Designing a Two-Helix Minibinder Against a Chloroflexota Signal Transduction Protein

The target is a signal transduction protein from Chloroflexota, and the binder is a minibinder of 68 residues.

Target sequence: MQTLTVADVMNSRVISISDEATLGEAIDQLRQNKISALVVVDHSGHMVGLISQTDLLRALQQSKDSPSMLASAVSQYMTRDVVSVAPHKTLDYAMRTLNDHHIHRLVVVETHDGGRFVTDRMMPVGILSQTDIVRALIGKLGTAQEIEATTSA

Starting binder sequence: MSPSTAFTNFVWFETNYRRLLRLLRRLIRRGADPEIIADKREEIRDMYRNVRRAYRQYLIALGLIPDQ

Structure prediction before any mutation:
Amino acid sequence: MQTLTVADVMNSRVISISDEATLGEAIDQLRQNKISALVVVDHSGHMVGLISQTDLLRALQQSKDSPSMLASAVSQYMTRDVVSVAPHKTLDYAMRTLNDHHIHRLVVVETHDGGRFVTDRMMPVGILSQTDIVRALIGKLGTAQEIEATTSA
Amino acid sequence: MSPSTAFTNFVWFETNYRRLLRLLRRLIRRGADPEIIADKREEIRDMYRNVRRAYRQYLIALGLIPDQ
């Protein structure tokens, strides 16, 4: 049975938004793309944060209907300390990382040599959610009948 | 229960299910006593049910299916 990697399970369609964008723009992007989180990047494409539906719900609860909240920069409400993982890591490693940090998503990053005169950059290449993991694992679980058949060779 | 707690429970049961399957395969390969193999299969069946139950609880926590 093949060991699953992060790359095997991740959503490779990364939708990003500028750290200077507004919460309104982030909400529009989440709706238009039917996704639950956006990677926040700076002008150079470096990951600087993550903005999720959960982050937006918390902001709405704190603001109590303030329309000016939608004009606020995503950088004010995004999660800055983003836990990430490389695509070659095992799914078991990713599950442990999610549990240990009590988080729902990992941004999958590759460290790229930024070239001459540029520091290495963490470039987002995917997102791996708890739900992606659960779906992948339940799909490989098998049936009770398969357990009985394990000895058939 | 929260989605985070439900996820943690699912991972715990799924991880243990896979661990038990590896142990069963090892026992069979080594020609272990049929009674020992049968006991391990029963343990795996219990763990399988726990994984399925934890999966349902996760979907309920996400609001994807009703709590019944």

Nothing described here has been made or tested in a laboratory: the structures are computed models, and every effect on binding is a prediction.

The first mutant carries Tyr58→Met in the binder's second helix, and it is predicted to weaken binding by a large margin, so the starting design remains the current lead. In that lead, Tyr58 packs against the target's Thr131 and Val134 and also hydrogen-bonds to Thr131, through both its backbone and its side chain. The model gives no clear placement for the mutant, so there are no new contacts to compare. A likely factor is that methionine, though greasy enough for Val134, has no hydroxyl to replace the one on tyrosine.

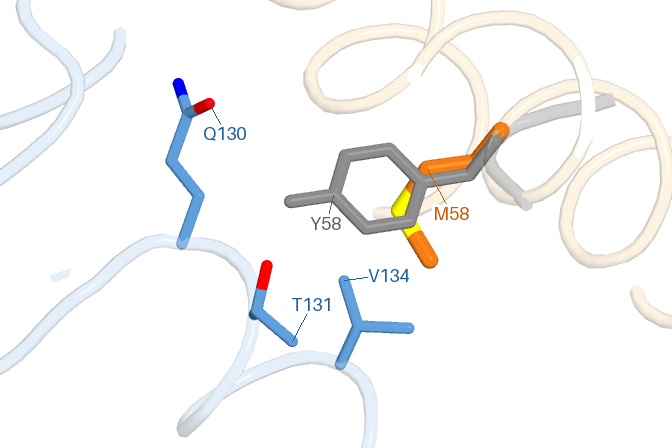
Binder mutation Tyr58→Met laid onto the earlier design's pose, with the old side chain in gray, the new one in orange and target residues Gln130, Thr131 and Val134 in blue. Here and below, any dashes link polar atoms that lie close in one sampled model; the text counts only contacts that most of the models share.

The next mutant combines Phe7→Lys + Val11→Pro, both in the first helix. It is predicted to bind far more weakly, and the lead is unchanged. Phe7 sits among the target's Leu98, Asn99, Gln130, Ile133 and Val134, while Val11 rests on Met95. The mutant has no reliable modelled pose. Lysine puts a charge where an aromatic ring was buried, and proline tends to disrupt a helix; either could be responsible, and the pair cannot be separated.

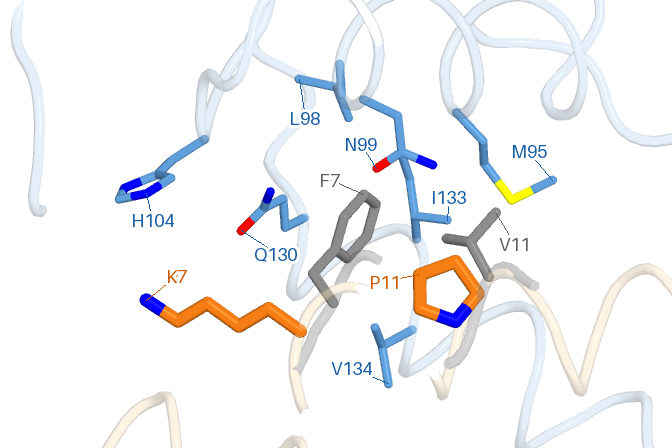
Binder mutations Phe7→Lys and Val11→Pro laid onto the earlier design's pose, near target residues Met95, Leu98, Asn99, Gln130 and Val134.

Tyr48→Asn, in the second helix, is predicted to weaken binding, so the starting design still leads. Tyr48 lies across the target's Leu141, Gly142, Thr143 and Ile147 and hydrogen-bonds to the backbone of Gly142. Asparagine keeps that hydrogen bond and the contact with Leu141 but loses the rest. The probable cost is apolar surface, which a small polar side chain cannot supply.

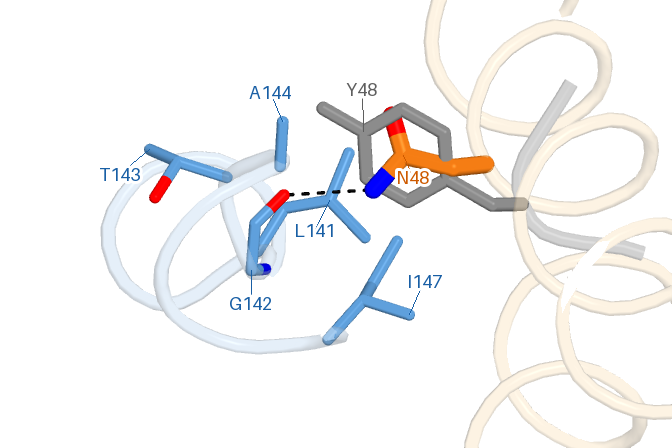
Binder mutation Tyr48→Asn, near target residues Leu141, Gly142, Thr143 and Ile147.

Glu14→Arg + Leu62→Glu changes one residue in each helix. This mutant is predicted to strengthen binding and becomes the current lead. Glu14 packs against the target's Leu137; Arg14 keeps that contact and adds a salt bridge with the target's Asp92. An acidic side chain near Asp92 would be expected to repel it, and a basic one to attract it. Position 62 has only light contact with the target before and after, near Thr131. The charge reversal at 14 is the more visible change, but the two mutations are not tested apart.

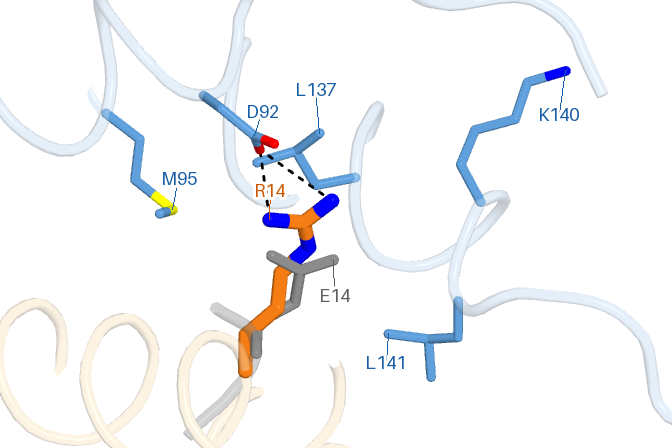
Binder mutation Glu14→Arg, near target residues Asp92, Met95, Leu137 and Leu141.

Arg25→Lys, in the first helix, is predicted to leave binding about the same, and the lead stays. Arg25 forms a salt bridge with the target's Glu146, whereas Lys25 holds no lasting contact. The salt bridge therefore seems to contribute little here, perhaps because lysine keeps the positive charge near an acidic residue.

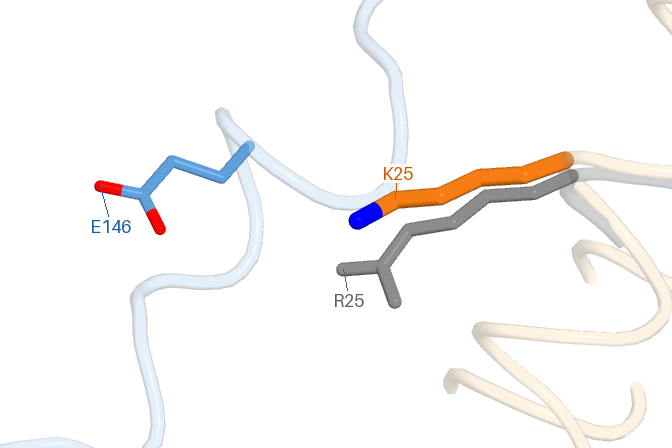
Binder mutation Arg25→Lys, near target residue Glu146.

With Glu62→Pro, near the end of the second helix, binding is predicted to weaken greatly; the lead is retained. Glu62 only grazes the target's His104, Gln130 and Thr131, so lost contacts are a poor explanation. No dependable pose is modelled for the mutant. Proline's poor fit within a helix is the likelier reason, since it could disturb the neighboring residues that do the binding.

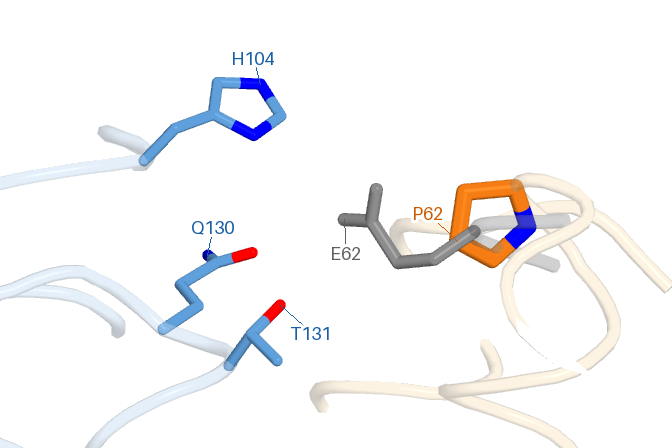
Binder mutation Glu62→Pro laid onto the earlier design's pose, near target residues His104, Gln130 and Thr131.

Tyr17→Phe + Glu62→Met is also predicted to weaken binding by a wide margin, and the lead does not change. Tyr17, in the first helix, packs on the target's Leu141 and hydrogen-bonds to its backbone. Phenylalanine keeps the ring but cannot make that bond, which may matter. Methionine at 62 also removes a charge, and with no clear pose for the mutant, the damage cannot be assigned to either mutation.

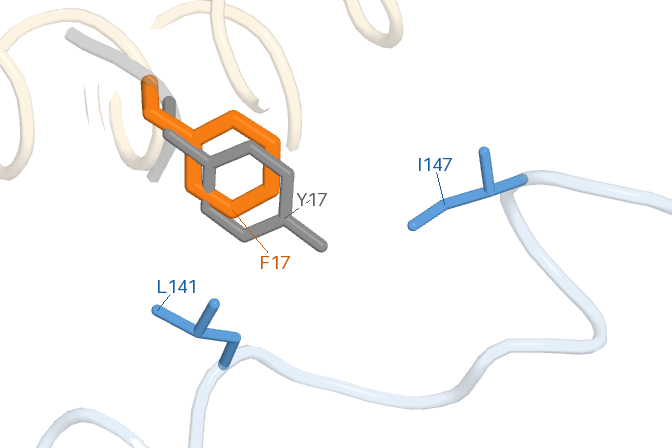
Binder mutation Tyr17→Phe laid onto the earlier design's pose, near target residues Leu141 and Ile147.

Phe7→Tyr + Thr15→Asp, both in the first helix, is predicted to be far weaker than the lead, which stands. Phe7 now packs on the target's Met95, Leu98, Asn99, Gln130 and Val134, and Thr15 just reaches Met95. The mutant again lacks a trustworthy pose. Tyrosine brings a polar hydroxyl into a mostly apolar pocket, and aspartate brings a negative charge close to Met95; the two effects remain entangled.

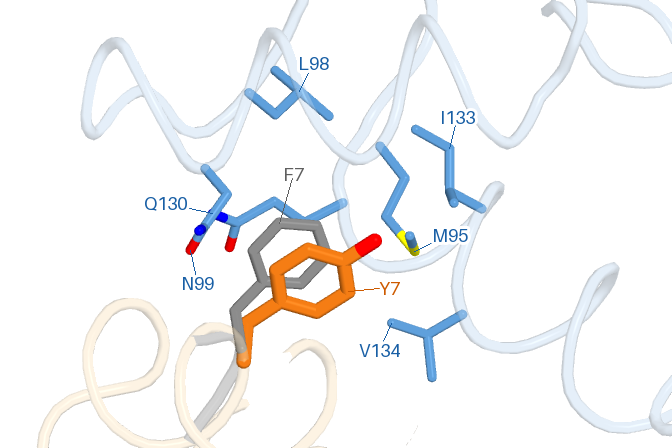
Binder mutation Phe7→Tyr laid onto the earlier design's pose, near target residues Met95, Leu98, Asn99, Gln130 and Val134.

Arg53→Lys, in the second helix, is predicted to make no real difference, and the lead is kept. Neither side chain holds a stable contact with the target, and both are positively charged, so a neutral result is unsurprising.

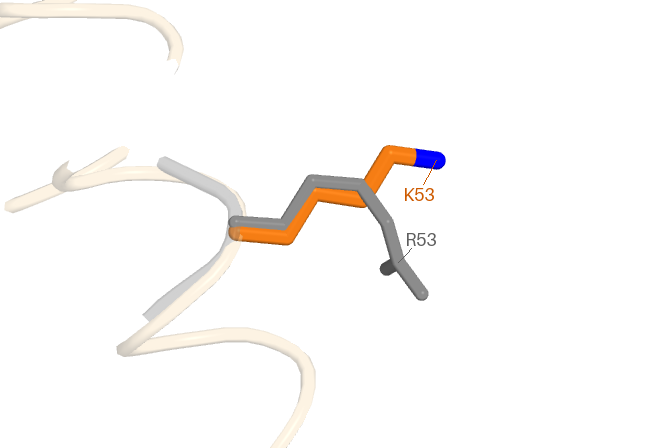
Binder mutation Arg53→Lys, with no target residue close enough to be drawn.

Glu62→Asp is likewise predicted to leave binding much as it was, without displacing the lead. The shorter acid gains a hydrogen bond to the target's Thr131, where glutamate made only passing contact. That extra bond brings no predicted benefit; the preserved negative charge may be why nothing is lost.

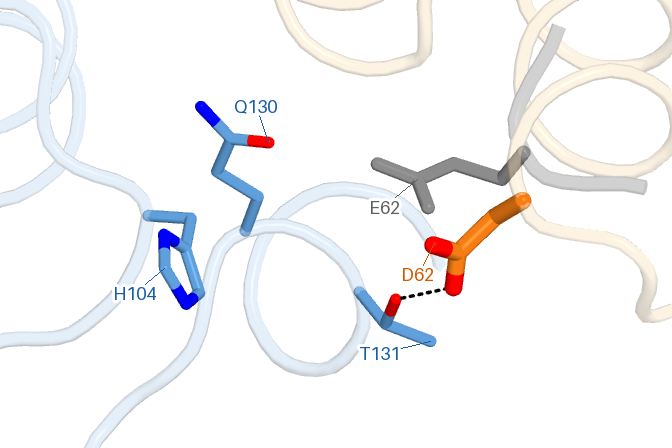
Binder mutation Glu62→Asp, near target residues His104, Gln130 and Thr131.

Tyr48→Ile is predicted to strengthen binding, and this mutant takes over as the current lead. In the previous lead, Tyr48 packs on the target's Leu141 and Ile147; Ile48 keeps only Leu141. Elsewhere, Phe10 and Arg14 of the binder gain contact with Met95, and Tyr17 moves its hydrogen bond from the backbone of Leu141 to that of Gly142. A compact apolar side chain suits Leu141, but the contacts do not fully explain why it should surpass tyrosine.

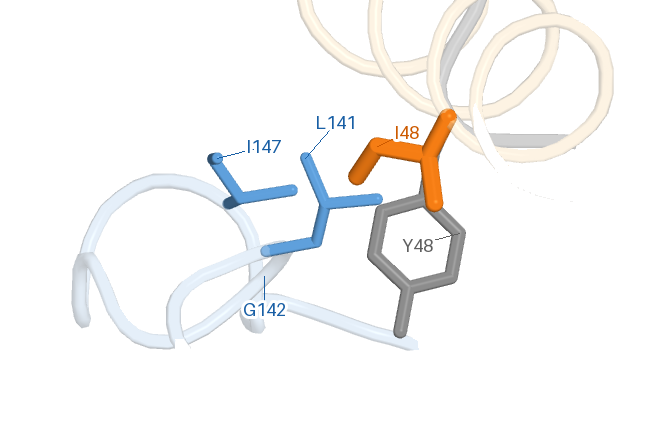
Binder mutation Tyr48→Ile, near target residues Leu141, Gly142 and Ile147.

Arg53→Lys, now tried on the new lead, is predicted to have no appreciable effect, so that lead continues. As before, residue 53 has no steady contact with the target in either form, and the positive charge is preserved.

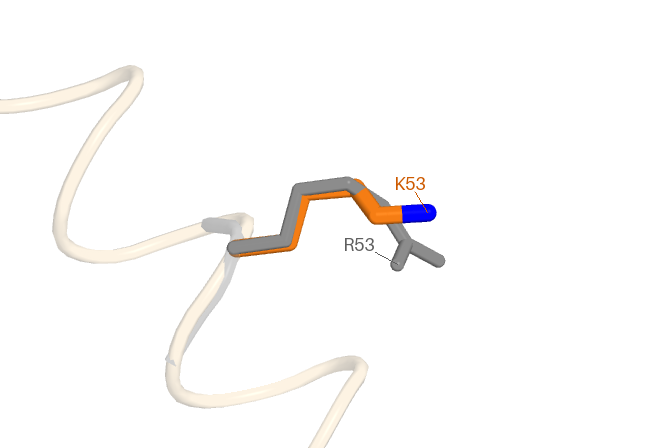
Binder mutation Arg53→Lys in the lead carrying Ile48, with no target residue close enough to be drawn.

Arg45→Ala, in the second helix, is predicted to strengthen binding, and the mutant becomes the current lead. Arg45 hydrogen-bonds to the backbone of the target's Ile147, and Ala45 touches nothing steadily. Meanwhile, the target's Glu146 loses its salt bridge with the binder's Arg25 but gains one with Arg14 and a hydrogen bond with Tyr17. This new engagement of Glu146 may offset the lost bond, though the contacts do not show why trimming residue 45 would bring it about.

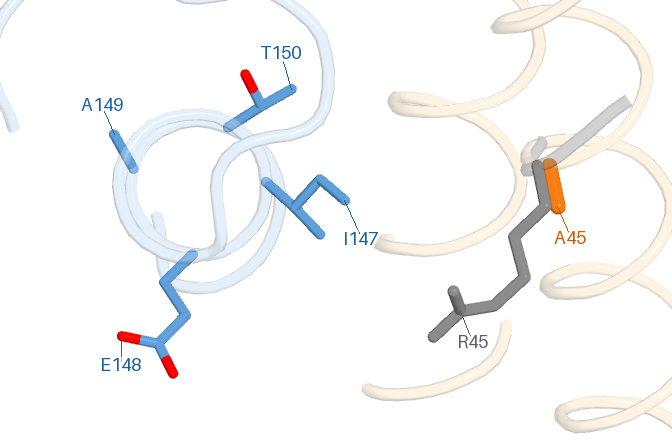
Binder mutation Arg45→Ala, near target residues Ile147, Glu148, Ala149 and Thr150.

Tyr55→His + Tyr58→Phe, both in the second helix, is predicted to weaken binding, leaving the lead in place. His55 keeps contact with the target's Val134 and Ile138 but loses Arg135. Phe58 still packs on Gln130, Thr131 and Val134 but loses both hydrogen bonds to Thr131. The missing hydroxyl at 58 is a plausible cause, although the change at 55 may share in it.

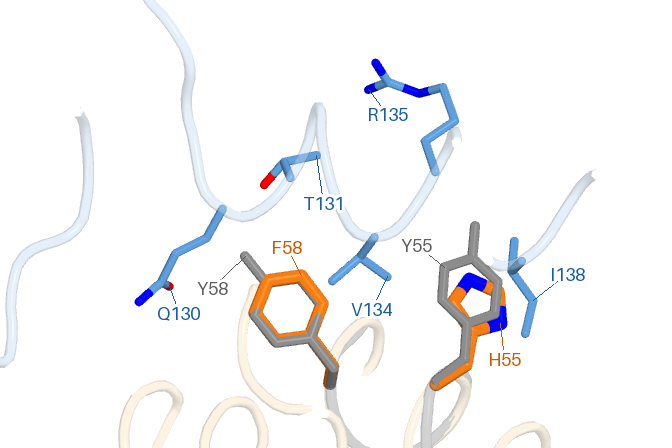
Binder mutations Tyr55→His and Tyr58→Phe, near target residues Gln130, Thr131, Val134, Arg135 and Ile138.

Phe10→Leu, in the first helix, is predicted to weaken binding severely, and the lead holds. Phe10 packs on the target's Met95, Val134 and Leu137, and leucine no longer reaches Leu137. Tyr58 also loses its hydrogen bond to the backbone of Thr131. Both side chains are apolar, so the smaller size of leucine and its lack of an aromatic ring are the likely problem.

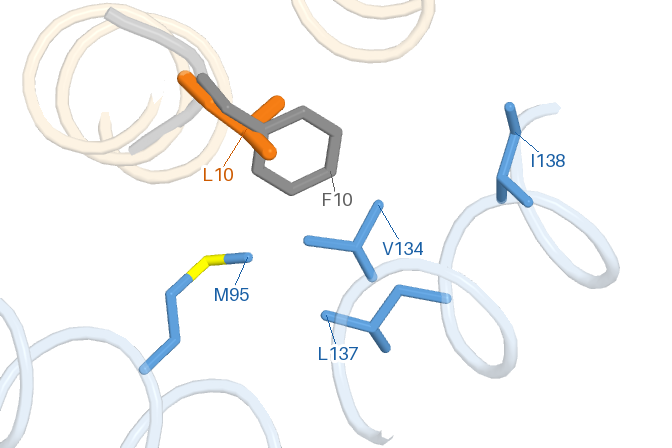
Binder mutation Phe10→Leu, near target residues Met95, Val134, Leu137 and Ile138.

Val11→Leu + Ile48→Tyr, one mutation in each helix, is predicted to bind much more weakly, so the lead is unchanged. Leu11 keeps the target's Met95 but loses Asn99, and Tyr48 keeps Leu141 but loses Gly142. The binder also shifts on the target, costing Arg14 its salt bridge with Glu146 and its contact with Met95. The bulkier side chains may force that shift, but which one matters more is unresolved.

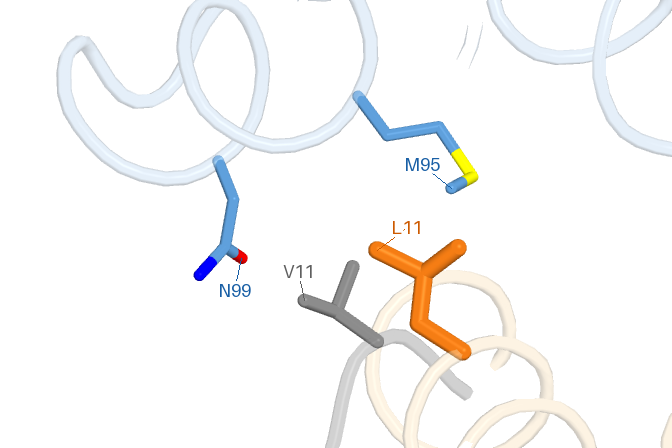
Binder mutation Val11→Leu, near target residues Met95 and Asn99.

Thr8→Leu, in the first helix, is predicted to weaken binding heavily, and the lead survives. Thr8 hydrogen-bonds to the target's Asn99, whereas Leu8 merely brushes it. Leucine cannot form a side-chain hydrogen bond, which probably leaves the polar Asn99 without its partner.

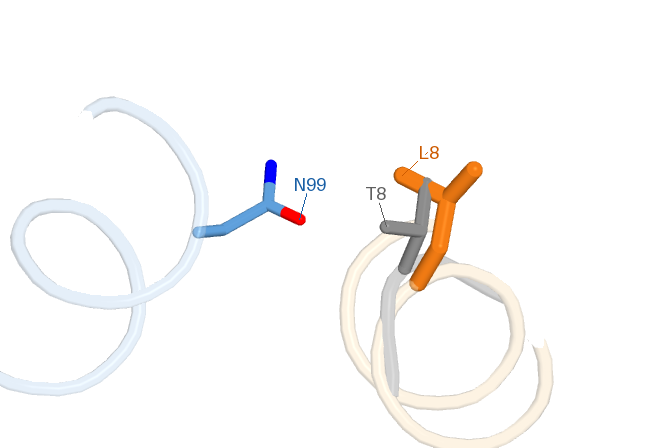
Binder mutation Thr8→Leu, near target residue Asn99.

The best design overall is therefore the lead carrying Glu14→Arg, Leu62→Glu, Tyr48→Ile and Arg45→Ala, which is predicted to bind far more strongly than the starting design.

Final binder sequence: MSPSTAFTNFVWFRTNYRRLLRLLRRLIRRGADPEIIADKREEIADMIRNVRRAYRQYLIAEGLIPDQ

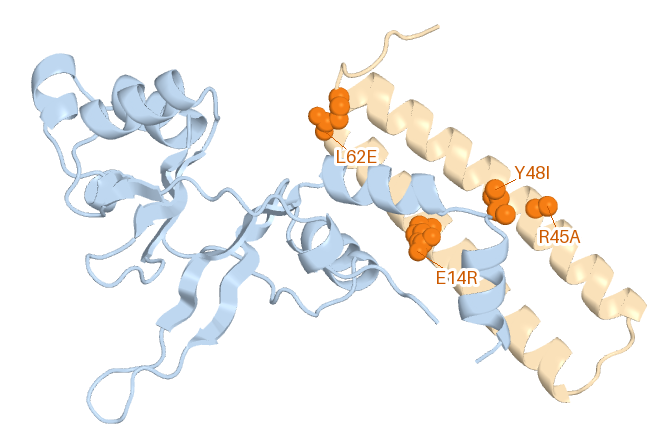
The whole final complex, with the target in pale blue, the binder in pale orange and the side chains that differ from the starting design as orange spheres.

The predictions favor a binder whose first helix fills the target's apolar surface with aromatic rings. Phe10, against Met95, Val134 and Leu137, should stay phenylalanine, since even leucine is costly. Phe7 also looks important, although its lysine and tyrosine replacements were each tried alongside another mutation. Val11 appears to suit its place by Met95 and Asn99, with the same reservation about proline and leucine.

Polar partners matter at a few points. Thr8 should keep its hydrogen bond to the target's Asn99. Tyr58 should offer both a ring and a hydroxyl near Thr131: methionine alone does badly, and phenylalanine does worse in company with His55. Tyr17 probably needs its hydroxyl too, but it was changed only together with residue 62. At position 14, a positive charge facing the target's Asp92 and Glu146 is favored, though arginine arrived there along with Glu62.

In the second helix, position 48 favors compact, apolar isoleucine against Leu141 over tyrosine, and asparagine is poorer still. Position 45 favors alanine over arginine. Some positions are forgiving: lysine can replace arginine at 25 and 53, and aspartate can replace glutamate at 62.

What to avoid is proline at position 62 and, probably, anywhere within these helices; charge in the pocket around Phe7; and the loss of a hydroxyl that pairs with the target. An added contact is not a reliable guide by itself, as Asp62 gains a hydrogen bond without any predicted gain in binding, while Ala45 gives one up and is still predicted to do better.